Scientist: The target is a Microbacterium resolvase/invertase-type recombinase catalytic domain-containing protein, possibly one domain of it: MYSFALDQYGGSAQAWGRALAHREVADAIATLEQAGATLVSLVDATDWRSEGFRALHEMLARVRDDTGAQVGSLRIRQWELEGSE

The starting antibody Fv, numbered sequentially along its heavy (HC) and light (LC) chains, is: VH: QVQLVESGGGVVRPGRSLRLSCAASGFTVGIYYMNWVRQAPGKGLEWVAYILGIGGKKYYRDSVKGRFTISRDDSKNTLYLQMNSLRTEDTAVYYCARLHYQYVSPSIPAITIDVWGLGTTVTVSS VL: DIVMTQSPLSLSVTPGEPASISCRSSQSLLNSDGKTYFDWYLQKPGHSPQLLIYLVSNRASGVPDRFSGSGSGTEYTLKISRVEAEDVGVYYCMQIWRGIITFGQGTKLEIK

Backbone model:
């Protein structure tokens, strides 16, 4: 993105910046939710009853939970952007 | 394994300050919504403030805005509430609480408060 | 500002009998993602609150089948089909709408 292009769209640069932020947040949420759904399935497939999967199960459960935390933060940011429109 | 432990409560006179701490174990505070929720004696729960994981943006209930500051120290995995200009109506048990976007089933992600601390008591009296 | 109003504020129930708690919001709680972040929490005597119901009607892990949640728009209900001694405590509704978190006043449930 070039500085001259932003100057050309002065007032539109603010609107365009908000639109870009909105899209970036939405894209990030969609990507992470897709990963989260995959992680739920992987956590289920590595049930603790399968002794060989115990360490993997625990790691995947942590990654699933951490992924959810990031989606939650992005969801709040998304709502903030909607409110400032 | 996941645990929140509050400290720093006490008895103070109006106009004084206190800093509450909430030590977390079993997870990283910097990636979760961390909250302070308070409960006045014999009253209900009241949200006070939260800090976002991403970007660390801070939000406050109107009655504490300008007086209270939520913060965290990621190197210590600890959440803080700096309470300035305390008033008698700030008297409460203060809970540290984790807000989590969790996948409680493959098709139903939710935003819930899933971990609460035991609370620390703040008494503001003249 | 979103106000959450619970009714009744206090409830005395004979063991084995049903109980019903209402929560009314001052506006619709539907978020832009199509979800209603509305929860019920129980605070047992001497304890921190704990999650019972999330997203209006879903039971949290370990919550007995006798608890159920329902509602939409501005009116929500928690029902206990058969109250047991361990159900004593204060029940709170909570909502999240556009990042705003609000609790109801609480409903104290006691056993007769």
């Amino acid at each position: 993105m070039y500085s001259f292009a932003l100057d050309q769209y002065g007032g539109s640069a603010q609107a365009w910046g908000r639109a870009l932020a909105h899209r970036e947040v939405a894209d990030a949420i969609a990507t992470l939710e897709q990963a989260g759904a995959t992680l739920v399935s992987l956590v289920d497939a590595t049930d603790w009853r399968s002794e060989g999967f115990r360490a993997l199960h625990e790691m995947l459960a942590r990654v699933r939970d951490d992924t959810g935390a990031q989606v939650g933060s992005l969801r709040i940011r998304q709502w903030e952007l909607e409110g400032s429109e | 394994q996941v645990q929140l432990v509050e400290s720093g409560g006490g008895v103070v006179r109006p106009g004084r300050s206190l800093r509450l701490s909430c030590a977390a174990s079993g997870f990283t505070v910097g990636i979760y919504y961390m909250n302070w929720v308070r409960q006045a004696p014999g009253k209900g729960l009241e949200w006070v403030a939260y800090i976002l994981g991403i970007g660390g943006k801070k939000y406050y209930r109107d009655s504490v805005k300008g007086r209270f500051t939520i913060s965290r120290d990621d190197s210590k995995n600890t959440l803080y509430l700096q309470m300035n200009s305390l008033r008698t109506e700030d008297t409460a048990v203060y809970y540290c609480a984790r807000l989590h976007y969790q996948y409680v089933s493959p098709s139903i992600p939710a935003i819930t408060i899933d971990v609460w601390g035991l609370g620390t008591t703040v008494t503001v009296s003249s | 500002d979103i106000v959450m109003t619970q009714s009744p504020l206090s409830l005395s129930v004979t063991p084995g009998e049903p109980a019903s708690i209402s929560c009314r919001s001052s506006q619709s709680l539907l978020n832009s993602d199509g979800k209603t972040y509305f929860d019920w929490y129980l605070q047992k005597p001497g304890h921190s609150p704990q999650l019972l119901i999330y997203l209006v009607s879903n039971r949290a892990s370990g919550v007995p089948d006798r608890f159920s949640g329902s509602g939409s728009g501005t009116e929500y209900t928690l029902k206990i089909s058969r109250v047991e001694a361990e159900d004593v405590g204060v029940y709170y509704c909570m909502q999240i709408w556009r990042g705003i978190i609000t609790f109801g006043q609480g409903t104290k449930l006691e056993i007769k």

Colleague: All structures here are predicted, and every binding outcome is computed from them rather than measured.

Scientist: What does HC Y103F/I111F do in the first trial?

Colleague: It is predicted to improve binding and becomes the running best. HC Y103 lies against target G36 and V40, whereas phenylalanine, lacking the hydroxyl, settles among E33, G36, R64, T67, G68 and V71. HC F111 keeps isoleucine's contact with target W79 and adds G72 and I76. Broader packing probably helps, though neither edit can be credited alone.

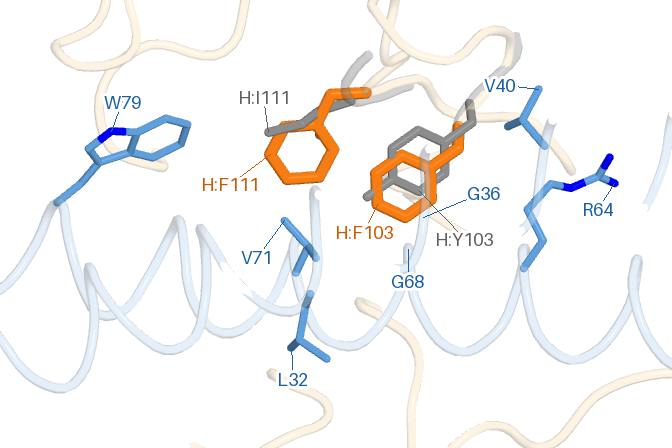
HC Y103F/I111F near target G36, V71 and W79, with old side chains gray, new ones orange and target residues blue. Dashes in these pictures mark polar contacts in a single prediction; some don't hold up in repeat predictions, and the text doesn't count them.

Scientist: And adding HC I54D/Y59N/F111M?

Colleague: That is computed to be favorable, so all three carry forward. HC I54 packs against target Q70, S73 and L74, while aspartate only grazes S73. HC N59 loses tyrosine's hydrogen bond to target E80, and HC M111 trades target I76 for R75. HC Y32 gains a hydrogen bond to the target D65 backbone, but the contacts do not readily explain the improvement.

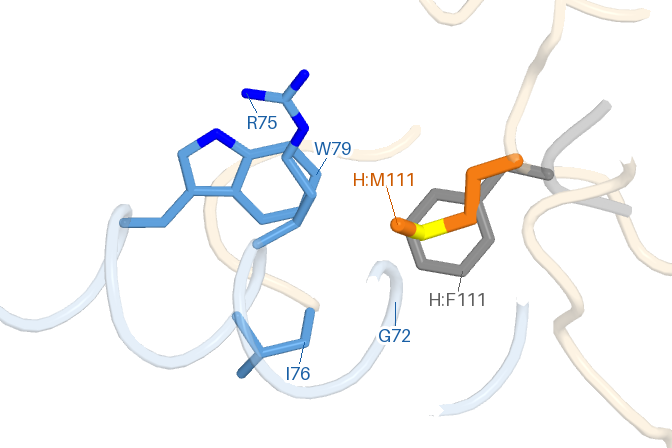
HC F111M beside target G72, R75, I76 and W79.

Scientist: How does HC Y33L/F103Y/M111R fare?

Colleague: It is predicted to impair binding severely and is dropped. No reliable pose emerges, so the new contacts are unknown. HC M111 sits against target G72, R75 and W79, where arginine might be repelled by R75. However, the other edits could also disturb packing around target I76 and G36.

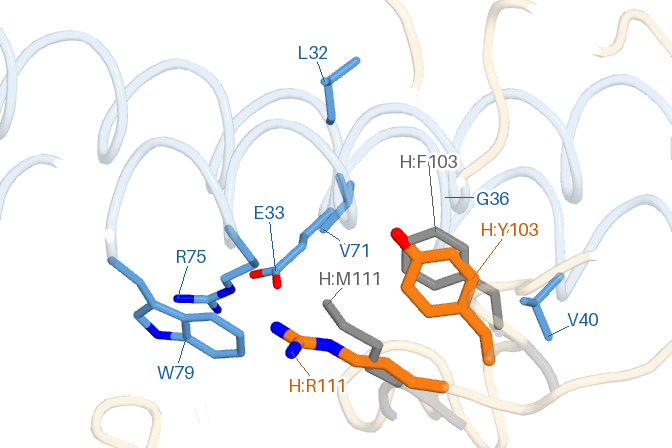
HC F103Y/M111R with target E33, G36, R75 and W79.

Scientist: What about HC Y33L/H100S/F103Y?

Colleague: This trial is computed to be unfavorable, and the running best stands. HC L33 still touches target I76, but HC S100 loses histidine's packing and its hydrogen bond to the target D65 backbone. HC Y103 bonds to the target G68 backbone and reaches V40, while leaving E33, T67 and V71. Serine may be too short, and the tyrosine hydroxyl may displace the ring.

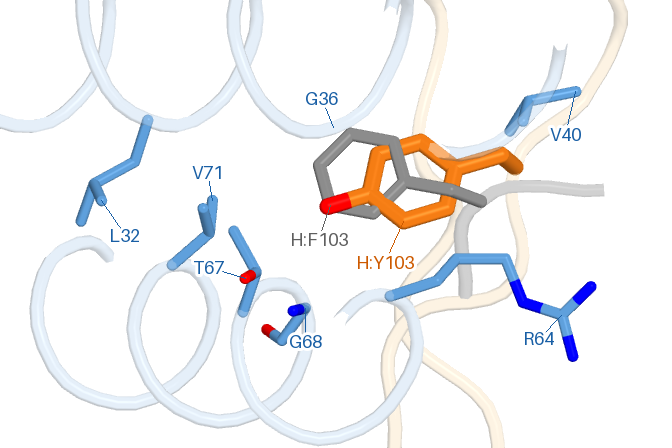
HC F103Y among target G36, V40, R64 and G68.

Scientist: Suppose we combine HC H100N/Y101H with LC R98L?

Colleague: The combination is predicted to impair binding and is not kept. HC N100 has no stable partner, and HC H101 exchanges tyrosine's hydrogen bond to target E33 for bonds to the G68 and G72 backbones. LC L98 retains target W79 and adds E82. The pose also moves, and HC Y32 loses its bonds to target D65 and D66, suggesting that polar anchoring suffers.

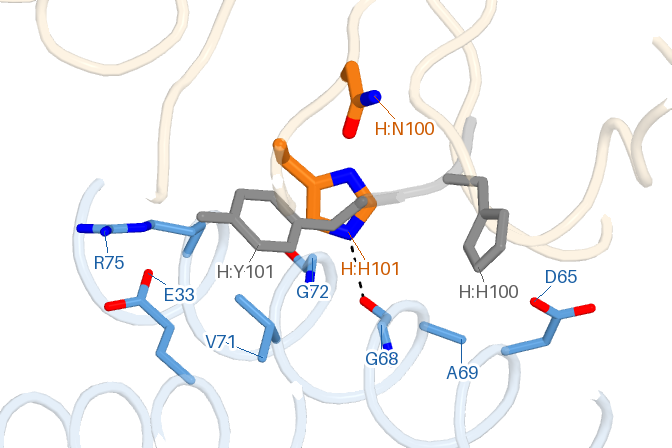
HC H100N/Y101H near target E33, D65, G68 and G72.

Scientist: What happens with HC Y32L and LC N31D/R98K?

Colleague: They are computed to be unfavorable and are set aside. HC L32 still meets target A69 but cannot make tyrosine's hydrogen bonds to D66 and the D65 backbone. Both LC positions stay on target W79, with LC D31 now hydrogen bonding to it. LC K98 forms a salt bridge with target E82, but LC D31 puts a negative charge near that same glutamate. Lost bonds and repulsion plausibly outweigh the gains.

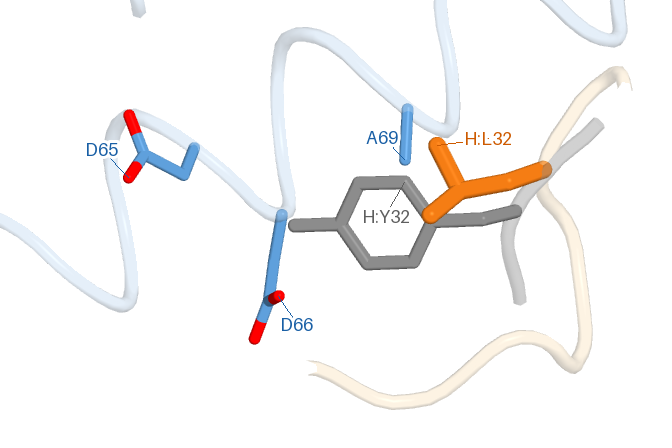
HC Y32L beside target D65, D66 and A69.

Scientist: And HC Y101D/F103I?

Colleague: This pair is predicted to impair binding greatly, so the running best stays. HC D101 forms a salt bridge with target R75, but brings like charge close to E33, tyrosine's former hydrogen-bond partner. HC I103 gains target V40 while losing E33, R64 and V71, and HC H100 lets go of target D65. Both the charge clash and the missing rings may contribute.

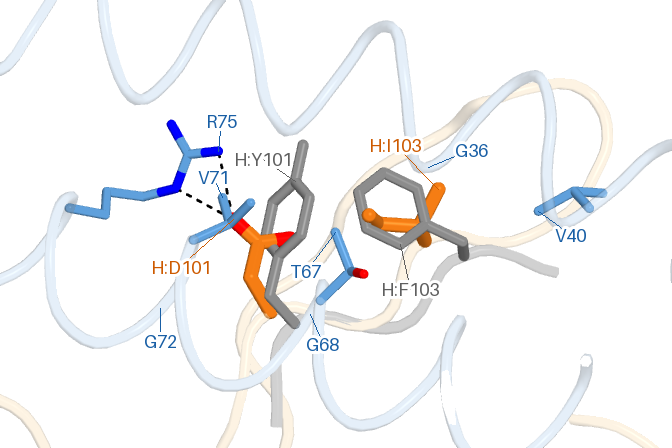
HC Y101D/F103I with target G36, G68, V71 and R75.

Scientist: What does HC Y33I do alone?

Colleague: It is predicted to improve binding and joins the running best. Tyrosine contacts only target I76 at this stage, whereas isoleucine covers G72, S73 and I76. Nearby, HC Y50 gains target I76, and the HC G53 backbone bonds to target S73, though a few contacts elsewhere lapse. The compact, branched side chain probably lets the neighboring loop sit closer to the helix.

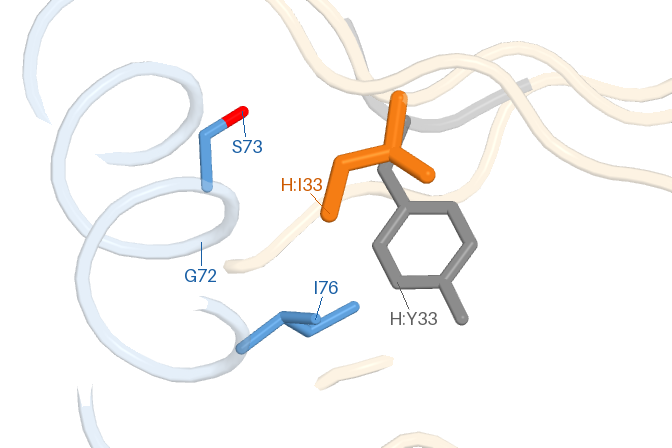
HC Y33I beside target G72, S73 and I76.

Scientist: How about HC V104P in the third heavy-chain loop?

Colleague: It is computed to be neutral and is not retained. Valine only brushes target V40, and proline has no lasting contact. HC F103 picks up target V40 as HC P106 loses it, so small rearrangements may cancel out.

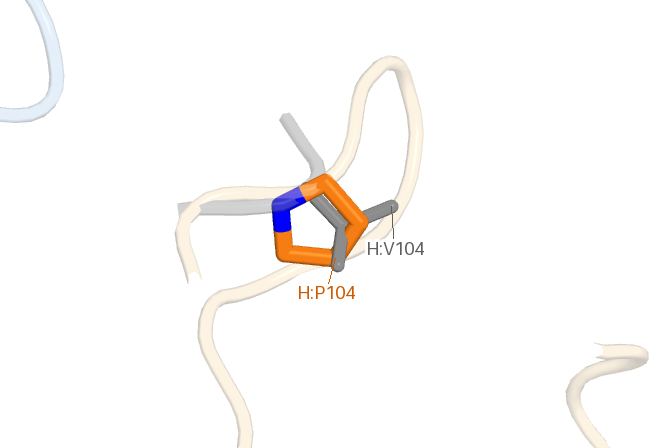
HC V104P, with no target residue near enough to draw.

Scientist: And HC P106L, in the same loop?

Colleague: Predicted binding is about the same, so proline stays. It rests against target A37 and V40, while leucine makes no consistent contact. That patch of packing therefore seems dispensable.

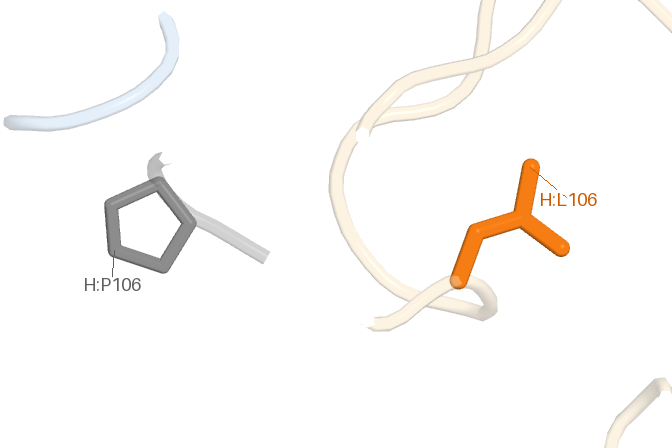
HC P106L, with the old binder overlaid on the new pose and no target residue near enough to draw.

Scientist: What comes of HC G55E/M111F?

Colleague: The pair is computed to be neutral, leaving the running best in place. HC E55 makes a salt bridge with target R77, which glycine scarcely reaches. HC M111 now packs only against target W79, and phenylalanine adds G72 and I76. HC Y101 loses target R75, however, which might offset the additions.

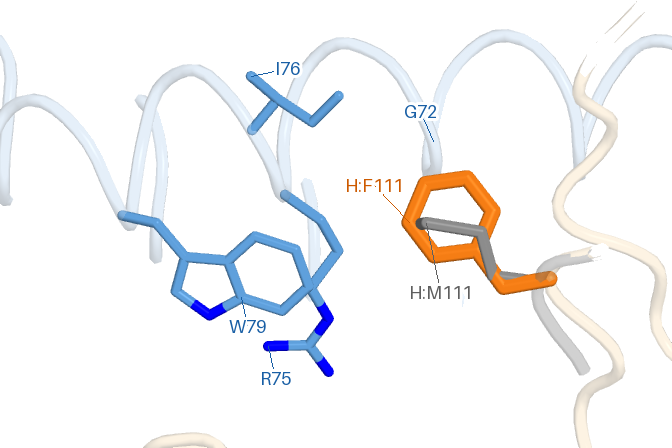
HC M111F near target G72, R75, I76 and W79.

Scientist: What about HC G55P/Y101W with LC Y37W?

Colleague: They are predicted to leave binding essentially unchanged, and none is kept. HC P55, like glycine, merely skims target R77, and LC W37 preserves the contact with target W79. HC W101 loses target E33 and R75 but still covers G68, V71 and G72, adding a backbone hydrogen bond with A69. LC D33 also loses its salt bridge to target R75. A large ring at HC 101 may matter more than the hydroxyl's bond.

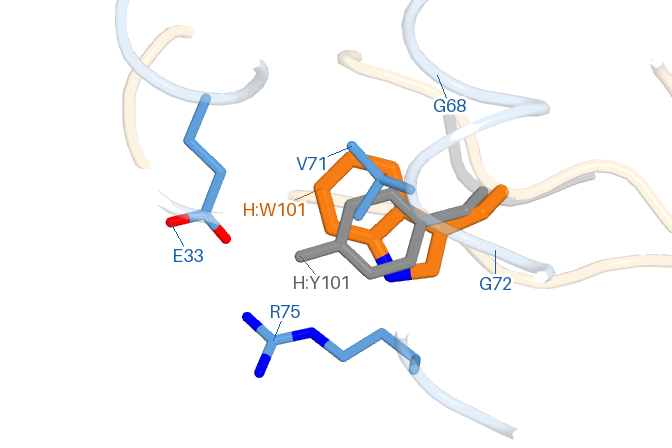
HC Y101W with target E33, G68, V71, G72 and R75.

Scientist: How does HC I31T/G55E/M111F compare?

Colleague: It is computed to be level with the running best and is not adopted. HC T31 packs against target D66, which isoleucine only grazes. HC E55 again pairs with target R77, HC F111 adds target G72 and I76, and HC Y101 loses target R75. Threonine apparently adds little.

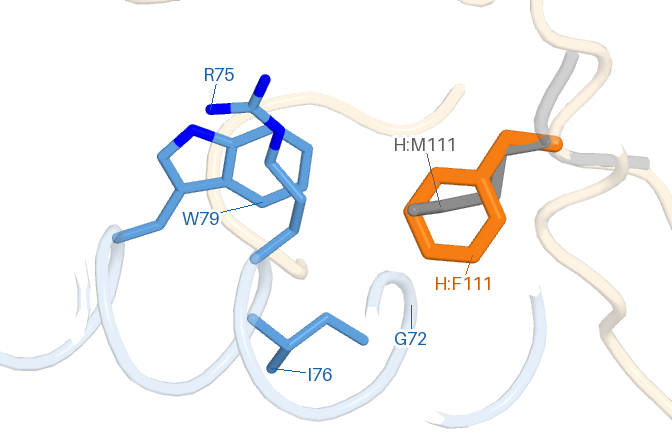
HC M111F beside target G72, R75, I76 and W79.

Scientist: And HC G56D/M111F?

Colleague: Predicted binding hardly changes, so neither carries forward. HC G56 lies just within reach of target R77, and aspartate finds no steady partner. HC F111 broadens its packing as before, while HC K57 loses packing against target E80. Methionine and phenylalanine seem similarly suited to HC 111.

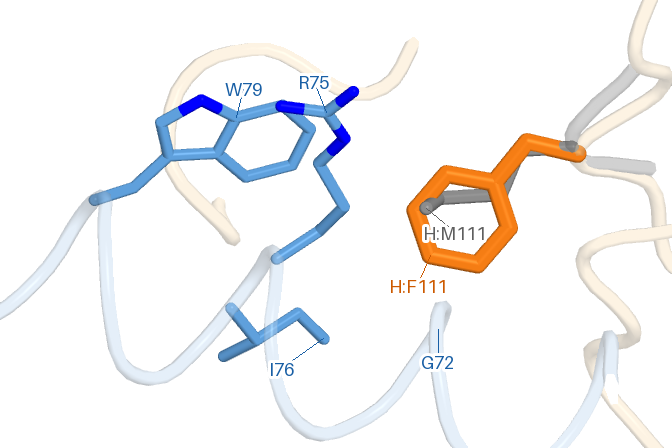
HC M111F among target G72, R75, I76 and W79.

Scientist: What does HC G55E do by itself?

Colleague: It is computed to be neutral, and glycine remains. A glancing contact with target R77 becomes a salt bridge, but the attraction may only repay the cost of shedding water and ordering two flexible side chains.

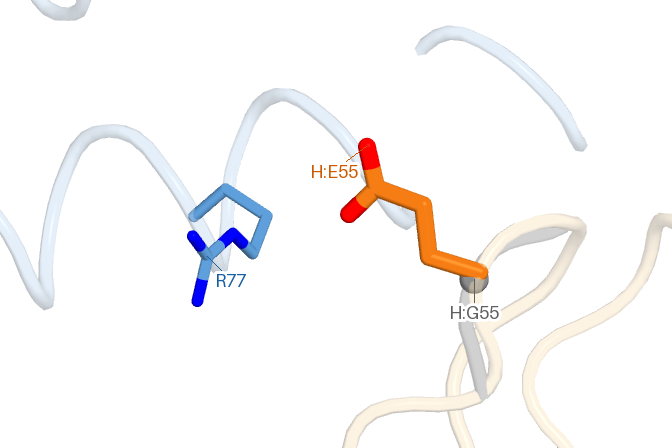
HC G55E beside target R77.

Scientist: Which design is best overall?

Colleague: The one carrying HC Y33I/I54D/Y59N/Y103F/I111M. These edits are predicted to improve binding greatly over the start, with moderate confidence in the modelled interface. Its sequence is: VH: QVQLVESGGGVVRPGRSLRLSCAASGFTVGIYIMNWVRQAPGKGLEWVAYILGDGGKKNYRDSVKGRFTISRDDSKNTLYLQMNSLRTEDTAVYYCARLHYQFVSPSIPAMTIDVWGLGTTVTVSS VL: DIVMTQSPLSLSVTPGEPASISCRSSQSLLNSDGKTYFDWYLQKPGHSPQLLIYLVSNRASGVPDRFSGSGSGTEYTLKISRVEAEDVGVYYCMQIWRGIITFGQGTKLEIK

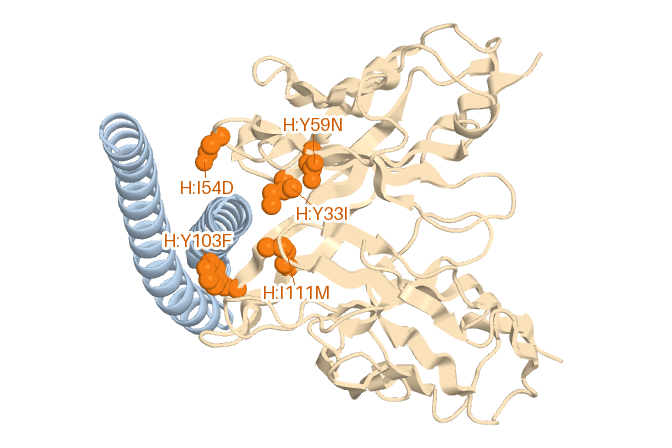
The final complex, with the target pale blue, the binder pale orange and side chains that differ from the start as orange spheres.

Scientist: So what does this target want from a binder?

Colleague: The predictions favor close nonpolar packing against its helices, where glycines leave room. That means HC I33 over target G72, S73 and I76, HC F103 by target G36 and G68, and a large aromatic at HC 101. Target W79 is met by methionine or phenylalanine at HC 111, alongside LC N31, Y37 and R98. They also favor hydrogen-bonding side chains, with HC Y32 at target D66 and HC H100 at the target D65 backbone.

Only HC Y33I is isolated as an improvement, so the other preferences are inferences from combined edits. On that basis, the predictions argue against shortening HC Y32 or H100, placing tyrosine or isoleucine at HC 103, or bringing like charges near target E33, R75 or E82. An extra salt bridge to target R77 offers no predicted gain.